The target was a putative ATP-dependent zinc protease domain-containing protein from Pseudomonadaceae, and the sequence used may represent just one domain of it.

Target sequence: MNLRRAGLLLAFCCSPVFAAQPATWGWVEQAKLMPENVLLKARLDTGVQTSVMDARNVVKIRKNDQRWVQYDIVVTDPATGQEQRFPFERPVERQLKVRVADGFEHRPVVSMDICMGEKLYHEQFALSDRQGDDAQVLLGRRTLEHLGAVDASKTLTTPPTCKP

The series of variants began from an 89-residue minibinder: MAKKKKVYYATVIWGGGKGIVNPKKQPVESVKANKKEFKKFMKKFVPEEVVEPLLEDLDKDGVPVEYDKELDGVKYNSRQTMKVEVVEE

Here is the predicted structure of the unmutated complex.
């Protein structure tokens, strides 16, 4: 009785697709606010400590003796030029004092969830009006320590693909 | 009542560099010092005209300050950030 060759063919040679988070990111990437599903341009900046979210119409309020903040995130649809406003209301985690060109600025810090690649990150963002900057969010080292390294020669390498 | 003195802290992290920067391996310089030594340390990283207002503000309310050169609008080594604070010990 002749035995056949023990040739095992891998029927599943398709690459396993784990959460394919890169070890290194471009200095500009897309991020998505979740669950609101808002697509943002992010600048990844290793020279900044606390992440900054471009926020408009910031209003401090109180709820049950707790500090809260209402704010808008405004994105421009590149296809139509139309602005979209997304309202938020979040508890204030802390106040951040920042040295700016002409003194000091106090920024409320809130928690928000962002999608980068296939993973959701729960991060803190200082709210500031970033007039004239085309990136809606600046990711600082507090966030980048969870993401990985930053490559100054690359942009837009990894789109956000998290599910709702 | 025991005499309280102020201790000043600064942490300076060198951001950036060409190529790839690992946020967990960026060079760090720090100080824990009296006011005189803190001022001498800070002058290595920021213009002198920034140091005195910063010290006056820290002495006034003691609230920690983050200093981001890109947000300061001053054109010098933009690859560093710092956090400064003061406490009484």
């Amino acid at each position: 009785m002749n035995l056949r060759r023990a040739g095992l063919l891998l029927a599943f040679c398709c690459s396993p697709v784990f959460a394919a988070q890169p070890a290194t990111w471009g200095w500009v990437e897309q991020a998505k606010l979740m669950p609101e599903n808002v697509l943002l341009k992010a600048r990844l900046d290793t020279g900044v400590q606390t992440s900054v979210m471009d926020a408009r119409n910031v209003v401090k309020i109180r709820k049950n003796d707790q500090r809260w903040v209402q704010y808008d995130i405004v994105v421009t649809d590149p296809a139509t030029g139309q602005e979209q406003r997304f309202p938020f209301e979040r508890p204030v985690e802390r106040q951040l004092k920042v040295r700016v060109a002409d003194g000091f600025e106090h920024r409320p810090v809130v928690s928000m969830d962002i999608c980068m690649g296939e993973k959701l990150y729960h991060e803190q963002f200082a709210l500031s009006d970033r007039q004239g900057d085309d990136a809606q969010v600046l990711l600082g080292r507090r966030t980048l320590e969870h993401l990985g390294a930053v490559d100054a020669s690359k942009t837009l390498t990894t789109p956000p693909t998290c599910k709702p | 009542m025991a005499k309280k003195k102020k201790v000043y802290y600064a942490t300076v992290i060198w951001g950036g560099g060409k190529g790839i920067v690992n946020p967990k391996k960026q060079p760090v310089e720090s100080v824990k010092a009296n006011k005189k030594e803190f001022k001498k340390f800070m002058k290595k990283f920021v213009p002198e005209e920034v140091v005195e207002p910063l010290l006056e503000d820290l002495d006034k309310d003691g609230v920690p300050v983050e200093y981001d050169k890109e947000l300061d609008g001053v054109k010098y080594n933009s690859r560093q950030t710092m956090k400064v604070e003061v406490v009484e010990e």

The site had three parts. In the middle lay the target's loop from Thr46 to Thr50. One flank comprised helical Arg141, Leu144 and Glu145 and the stretch from Gly148 to Ala152, while the other offered strands bearing Lys97, Arg99 and Phe104. None of these binders was made or assayed, so every structure and binding effect here is a prediction.

In each round, a script made substitutions in the parent, the best binder up to that point. They were carried forward only if the variant came out ahead.

Round one, p.Ile20Val/p.Val21Ala, scored far below the parent. In this binder loop, Ile20 had rested against the target's Thr24 and Asp151, while Val21 had covered target Thr46 and paired its backbone with Val150. Both substitutions trimmed hydrophobic side chains, which may have loosened the loop, but the variant could not be placed reliably enough to tell.

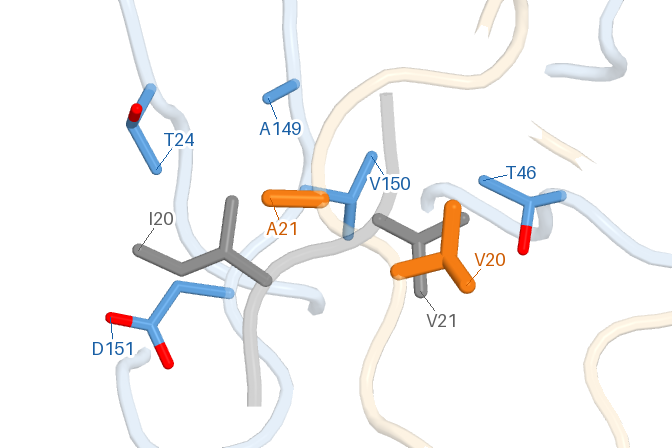
The p.Ile20Val/p.Val21Ala variant laid onto the parent's pose, with old side chains in gray, new ones in orange, and target residues including Thr24, Thr46 and Asp151 in blue. These views use one predicted model apiece and draw its polar contacts as dashes; some don't hold up in repeat predictions, and the text doesn't count them.

With p.Gln80His/p.Thr81Ser in round two, predicted binding was essentially unchanged. On the binder's fourth strand, histidine grazed target Gly47 just as glutamine had. Serine, a threonine without the methyl group, lost the packing against Gly47 but kept the contact with target Val48 and the hydrogen bond to Arg141. A backbone hydrogen bond to target Thr46 also passed from binder Gly16 to Gly15.

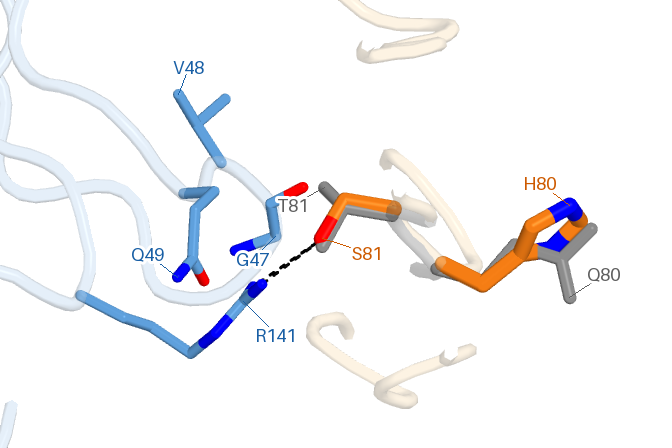
The p.Gln80His/p.Thr81Ser substitutions beside target Gly47, Val48, Gln49 and Arg141.

Round three brought p.Ile20Val/p.Pro53Met, which was predicted to be harmless, though no real gain. Valine preserved isoleucine's contacts with target Thr24 and Asp151. In the binder's second helix, methionine reached target Arg99 and Phe104, where proline had made no lasting contact. This cast suspicion on p.Val21Ala in round one, although the methionine could have masked a cost at position 20.

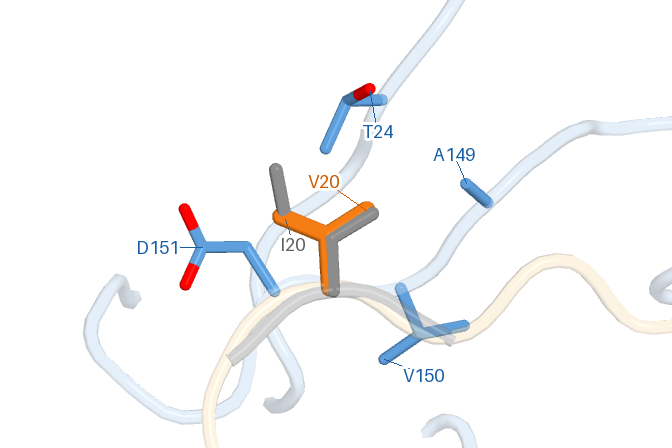
The p.Ile20Val substitution with target Thr24, Ala149, Val150 and Asp151.

In round four, p.Gly16Ser/p.Pro53Glu/p.Arg79His came out ahead in the prediction. The binder's new Glu53 formed a salt bridge with target Arg99. In the binder's loops, Ser16 only brushed target Thr46, to which glycine had made a backbone hydrogen bond, and His79 lightly met target Gly47, whereas arginine had lacked a steady partner. The new charge pair seemed the likeliest explanation, but it was never tried alone. All three substitutions entered the parent.

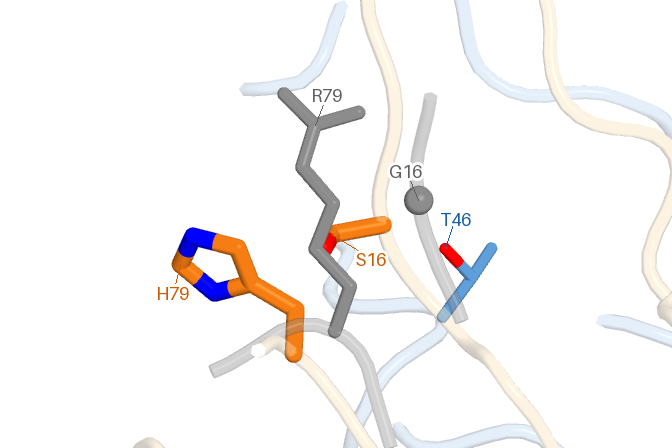
The p.Gly16Ser/p.Arg79His substitutions with target Thr46.

Round five, p.Gly19Met/p.Val21Leu, was computed to be strongly unfavorable. Binder Gly19 and Val21 had made backbone hydrogen bonds with target Ala152 and Val150, respectively, and the variant had no trustworthy pose. Glycine allows backbone shapes that methionine resists, and leucine needs more room than valine, so either might have disturbed that pairing.

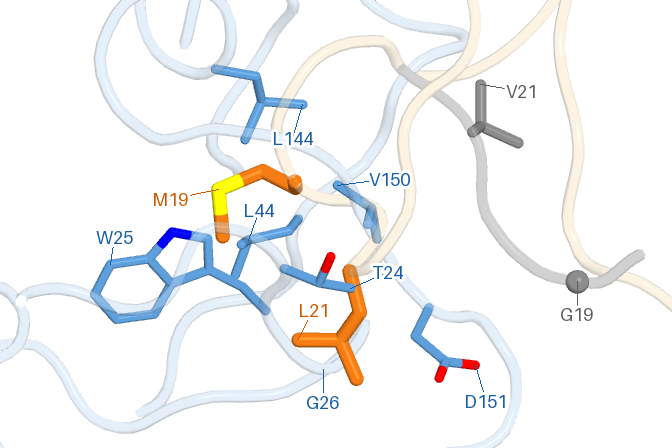
The p.Gly19Met/p.Val21Leu variant on the parent's pose, near target Thr24, Leu144, Val150 and Asp151.

For p.Gly17Lys/p.Glu70Asp/p.Val74Leu in round six, predicted binding was greatly reduced. All three lay in binder loops. Gly17 had skimmed target Ala152, Glu70 had sat near the like charge of target Asp45, and Val74 had made no consistent contact. No dependable complex emerged, and those sparse contacts did not explain the drop.

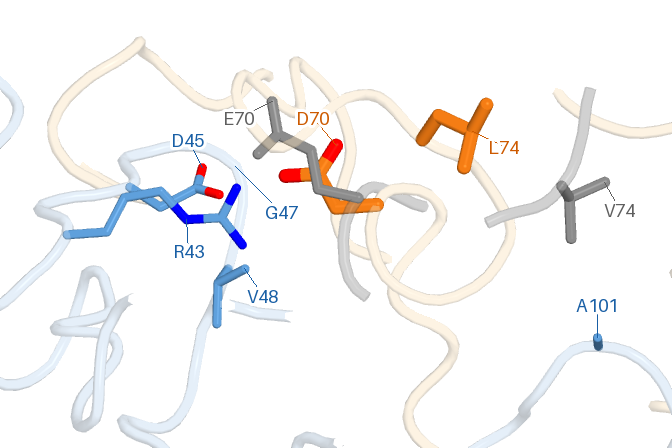
The p.Glu70Asp/p.Val74Leu substitutions on the parent's pose, with target Arg43, Asp45, Val48 and Ala101.

Round seven tried p.Ile20Lys/p.Thr81Ala, which fell far behind in the prediction. Binder Ile20 had lain against target Thr24 and Asp151, and binder Thr81 against target Gly47 and Gln49. Lysine put a charge in place of a hydrophobic contact, while alanine removed a hydroxyl and some bulk. The variant's placement was uncertain, and this round could not separate the two effects.

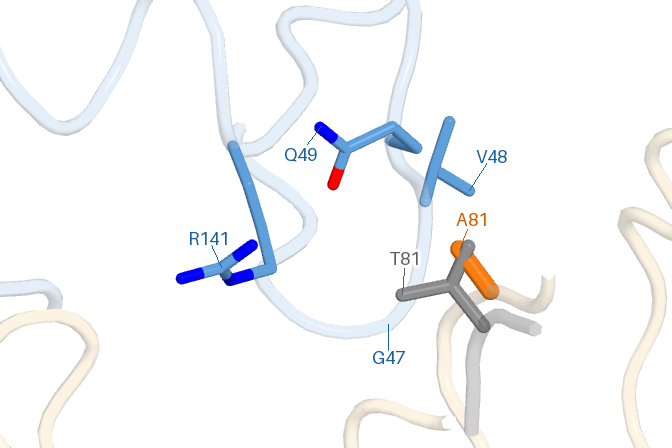
The p.Thr81Ala substitution on the parent's pose, beside target Gly47, Val48, Gln49 and Arg141.

Next, in round eight, p.Gly15Thr/p.Val63Gln/p.Asp72Trp scored far below the parent. Binder Val63 had leaned on target Lys97, but the polar glutamine made only glancing contact with Lys97 and His106. Binder Thr15 settled against target Gly47, which glycine had merely brushed, and position 72 remained without a steady partner. The whole binder shifted, and its Asp68 lost contact with target Val48. Lost packing or added bulk could each have caused that movement.

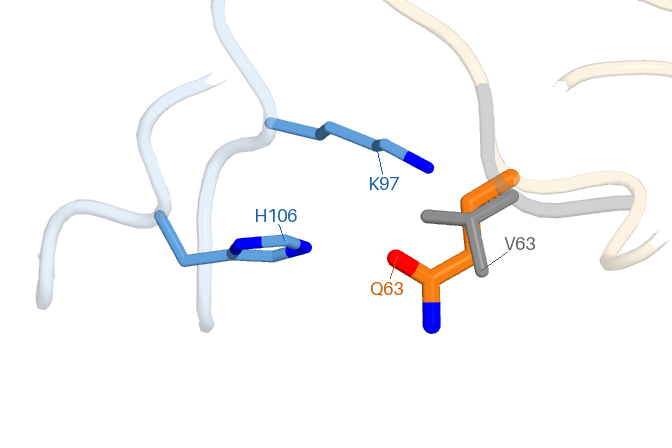
The p.Val63Gln substitution with target Lys97 and His106.

The pair in round nine, p.Val65Ala/p.Val74Ala, was predicted to be very harmful. From the binder's third strand, Val65 had nestled among target Lys97, Arg99 and Phe104, whose hydrocarbon stems and aromatic ring suit a hydrophobic partner. Alanine probably filled that space poorly, though there was no reliable pose to inspect. Binder Val74 had no regular target contact, but it had also changed in round six, so a role in the binder's fold remained possible.

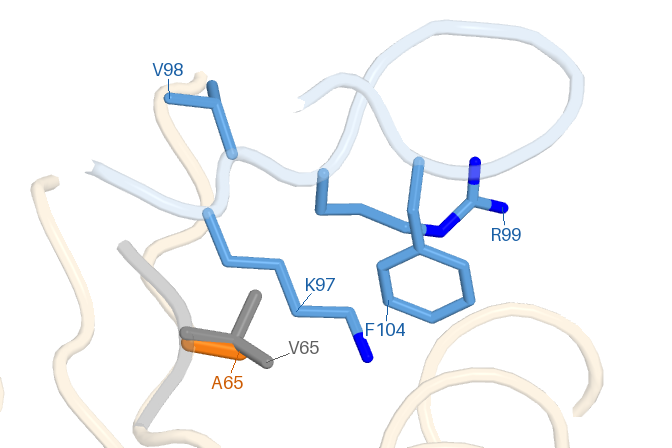
The p.Val65Ala substitution on the parent's pose, among target Lys97, Val98, Arg99 and Phe104.

Round ten, p.Gly17Ser/p.Gln80Tyr, was computed to be favorable. Before and after, binder position 17 only grazed target Ala152, and position 80 only grazed target Gly47. Binder Asp68 even lost its packing against target Val48. The contacts therefore offered no explanation for the gain. Both substitutions were carried forward.

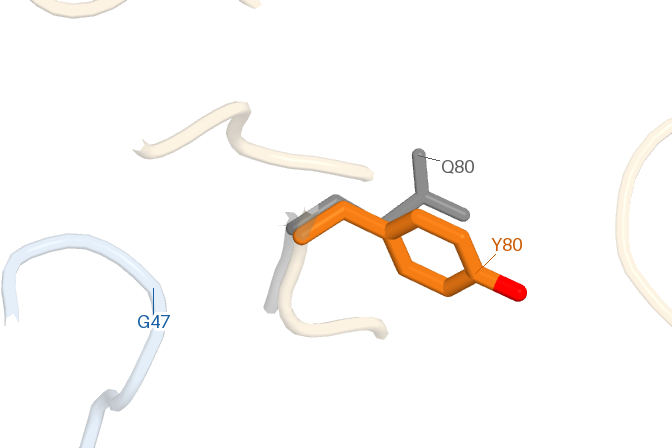
The p.Gln80Tyr substitution next to target Gly47.

In round eleven, p.Gln26Arg/p.Asp61Ala sharply reduced predicted binding. The binder's loop residue Gln26 had hydrogen-bonded to the backbone of target Thr46 and lain against Arg141, while binder Asp61 had formed a salt bridge with target Lys97. The variant found no convincing pose. Plausibly, it suffered from bringing a positive charge up to Arg141, from taking a negative one away from Lys97, or from both.

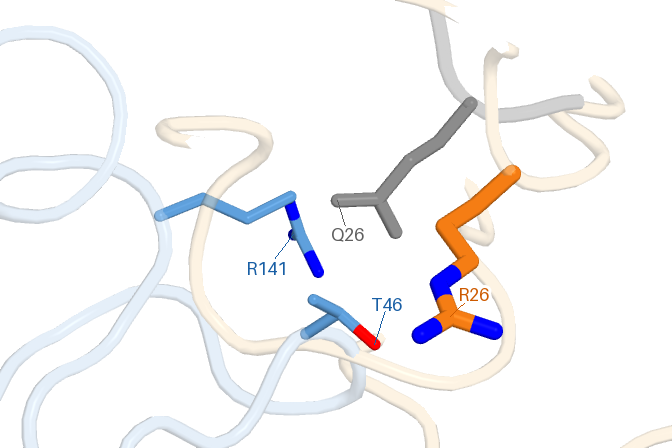
The p.Gln26Arg substitution on the parent's pose, with target Thr46 and Arg141.

Round twelve introduced p.Leu71Glu/p.Thr81Asn and came out far behind in the prediction. Binder Leu71 had lightly touched target Arg107, Ser128 and Arg130. In this parent, Thr81 hydrogen-bonded to the backbone of target Gly47 and Val48. An acid near two arginines might sound attractive, but the complex could not be modelled with confidence. Losing leucine's hydrophobic surface may have been costly, or asparagine may have fitted the target loop badly.

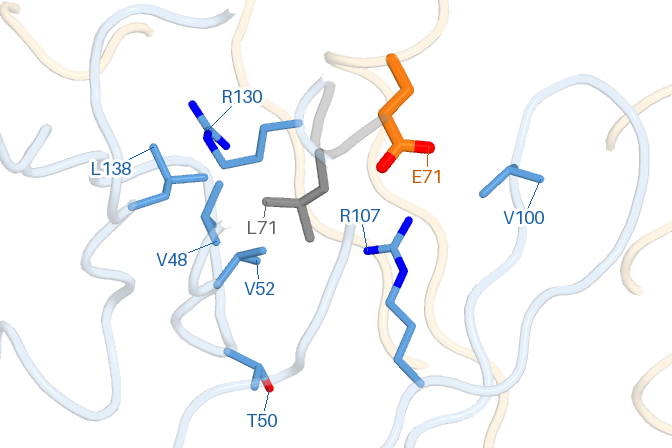
The p.Leu71Glu substitution on the parent's pose, with target residues including Val48, Val100, Arg107 and Arg130.

In round thirteen, p.Gln26Glu/p.Thr81Asp was computed to be highly unfavorable. Both original binder residues had hydrogen-bonded to the backbone of the target's central loop. Charged carboxylates cannot donate hydrogen bonds and are costly to remove from water, which may have outweighed any attraction to target Arg141. The new contacts were too uncertain to check this.

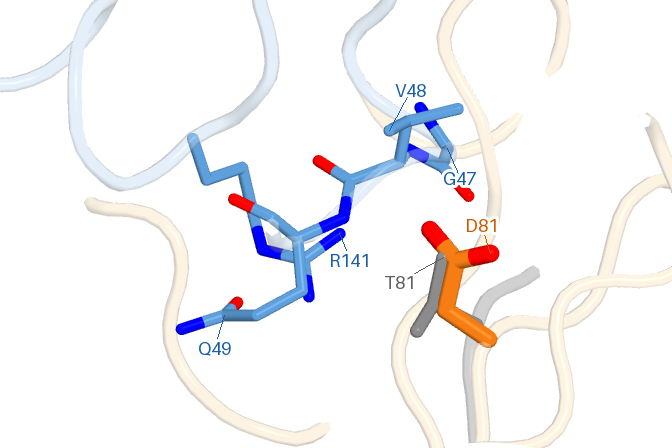
The p.Thr81Asp substitution on the parent's pose, near target Gly47, Val48, Gln49 and Arg141.

Round fourteen combined p.Ile20Glu/p.Lys24Phe/p.Thr81Ala and scored far below the parent. Binder Ile20 had contacted target Asp151, so glutamate risked repulsion there. Binder Lys24 had rested on target Glu145, so phenylalanine removed a complementary charge. Alanine, meanwhile, lacked threonine's hydroxyl for bonding to the target loop. Without a credible pose, any of these might have contributed.

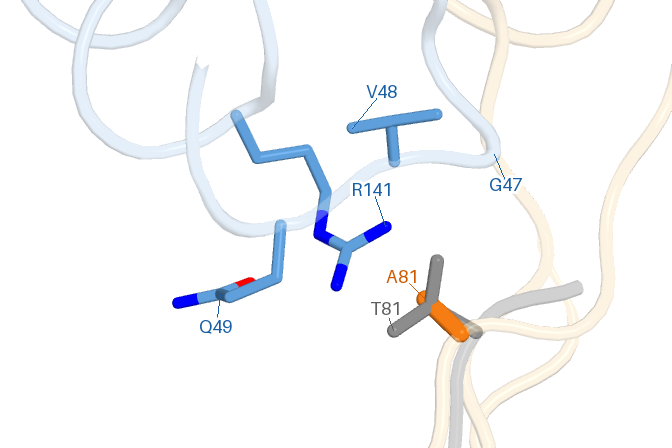
The p.Thr81Ala substitution laid onto the parent's pose, with target Gly47, Val48, Gln49 and Arg141.

With p.Leu54Phe/p.Thr81Ala in round fifteen, predicted binding was improved. In the binder's second helix, phenylalanine met the same target residues as leucine, Arg99 and Phe104, and its broad ring may have suited arginine and aromatic neighbors better. Binder Ala81 gave up the hydrogen bonds to the target backbone but sat against Val48 and Gln49. Neither substitution was isolated, and both joined the parent. Since alanine was acceptable here, its companions in rounds seven and fourteen, notably the charges at binder position 20, became the likelier causes of those losses.

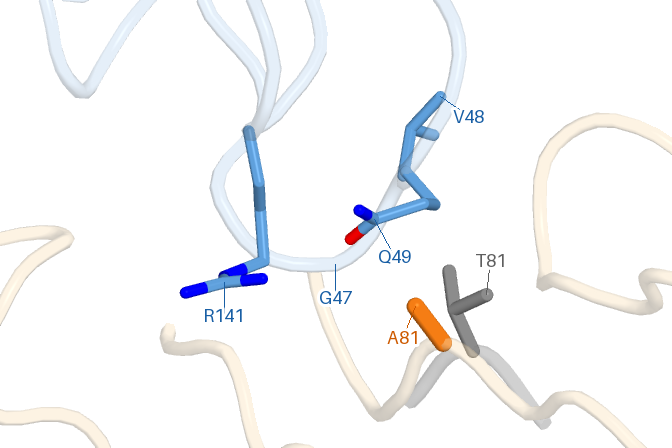
The p.Thr81Ala substitution beside target Gly47, Val48, Gln49 and Arg141.

Round sixteen, p.Asp68Gln/p.Glu70Ser, scored about level with the parent and was not kept. In this binder loop, glutamine lay against target Val48 as aspartate had. Binder Glu70 had by now acquired a salt bridge with target Arg130 and a contact with Leu138, and serine lost both. Apparently they added little, unless the glutamine compensated.

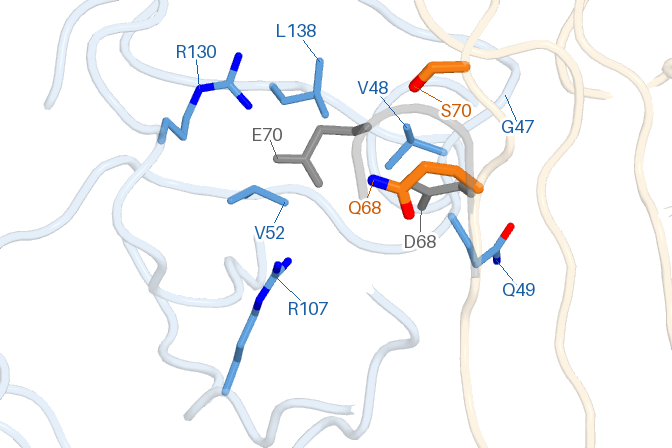
The p.Asp68Gln/p.Glu70Ser substitutions with target residues including Val48, Arg130 and Leu138.

The best design overall was thus the one from round fifteen, carrying p.Gly16Ser/p.Gly17Ser/p.Pro53Glu/p.Leu54Phe/p.Arg79His/p.Gln80Tyr/p.Thr81Ala. It scored far above the starting design, and its interface was predicted with confidence.

Final sequence: MAKKKKVYYATVIWGSSKGIVNPKKQPVESVKANKKEFKKFMKKFVPEEVVEEFLEDLDKDGVPVEYDKELDGVKYNSHYAMKVEVVEE

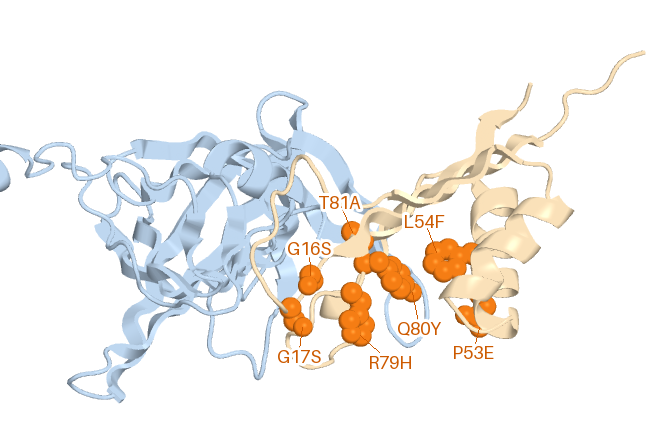
The whole final complex, with the target in pale blue, the binder in pale orange, and side chains that differ from the start as orange spheres.

So what did this target want from a binder? Facing the target's Lys97, Arg99 and Phe104, the predictions favored hydrophobic packing bordered by acids: Phe54, Val63 and Val65 on the binder, together with Glu53, Asp57 and Asp61. Binder Glu66 paired its backbone with that target strand, although, like Asp57, it was never varied.

On the other flank, they favored a binder loop that kept its backbone hydrogen bonds to target Val150 and Ala152, with glycine at 19, isoleucine or valine at 20, and valine at 21. Against the target's central loop, they favored neutral glutamine at binder position 26 and a small, uncharged residue at 81, where threonine, serine and alanine were all accommodated.

The changes to avoid, going by the predictions, were a charge at binder position 20, 26 or 71, a resized Val21, a polar residue at 63, a smaller one at 65, replacement of Val74, and asparagine or aspartate at 81. Because every round changed several residues together, each of these preferences remained an inference from combinations.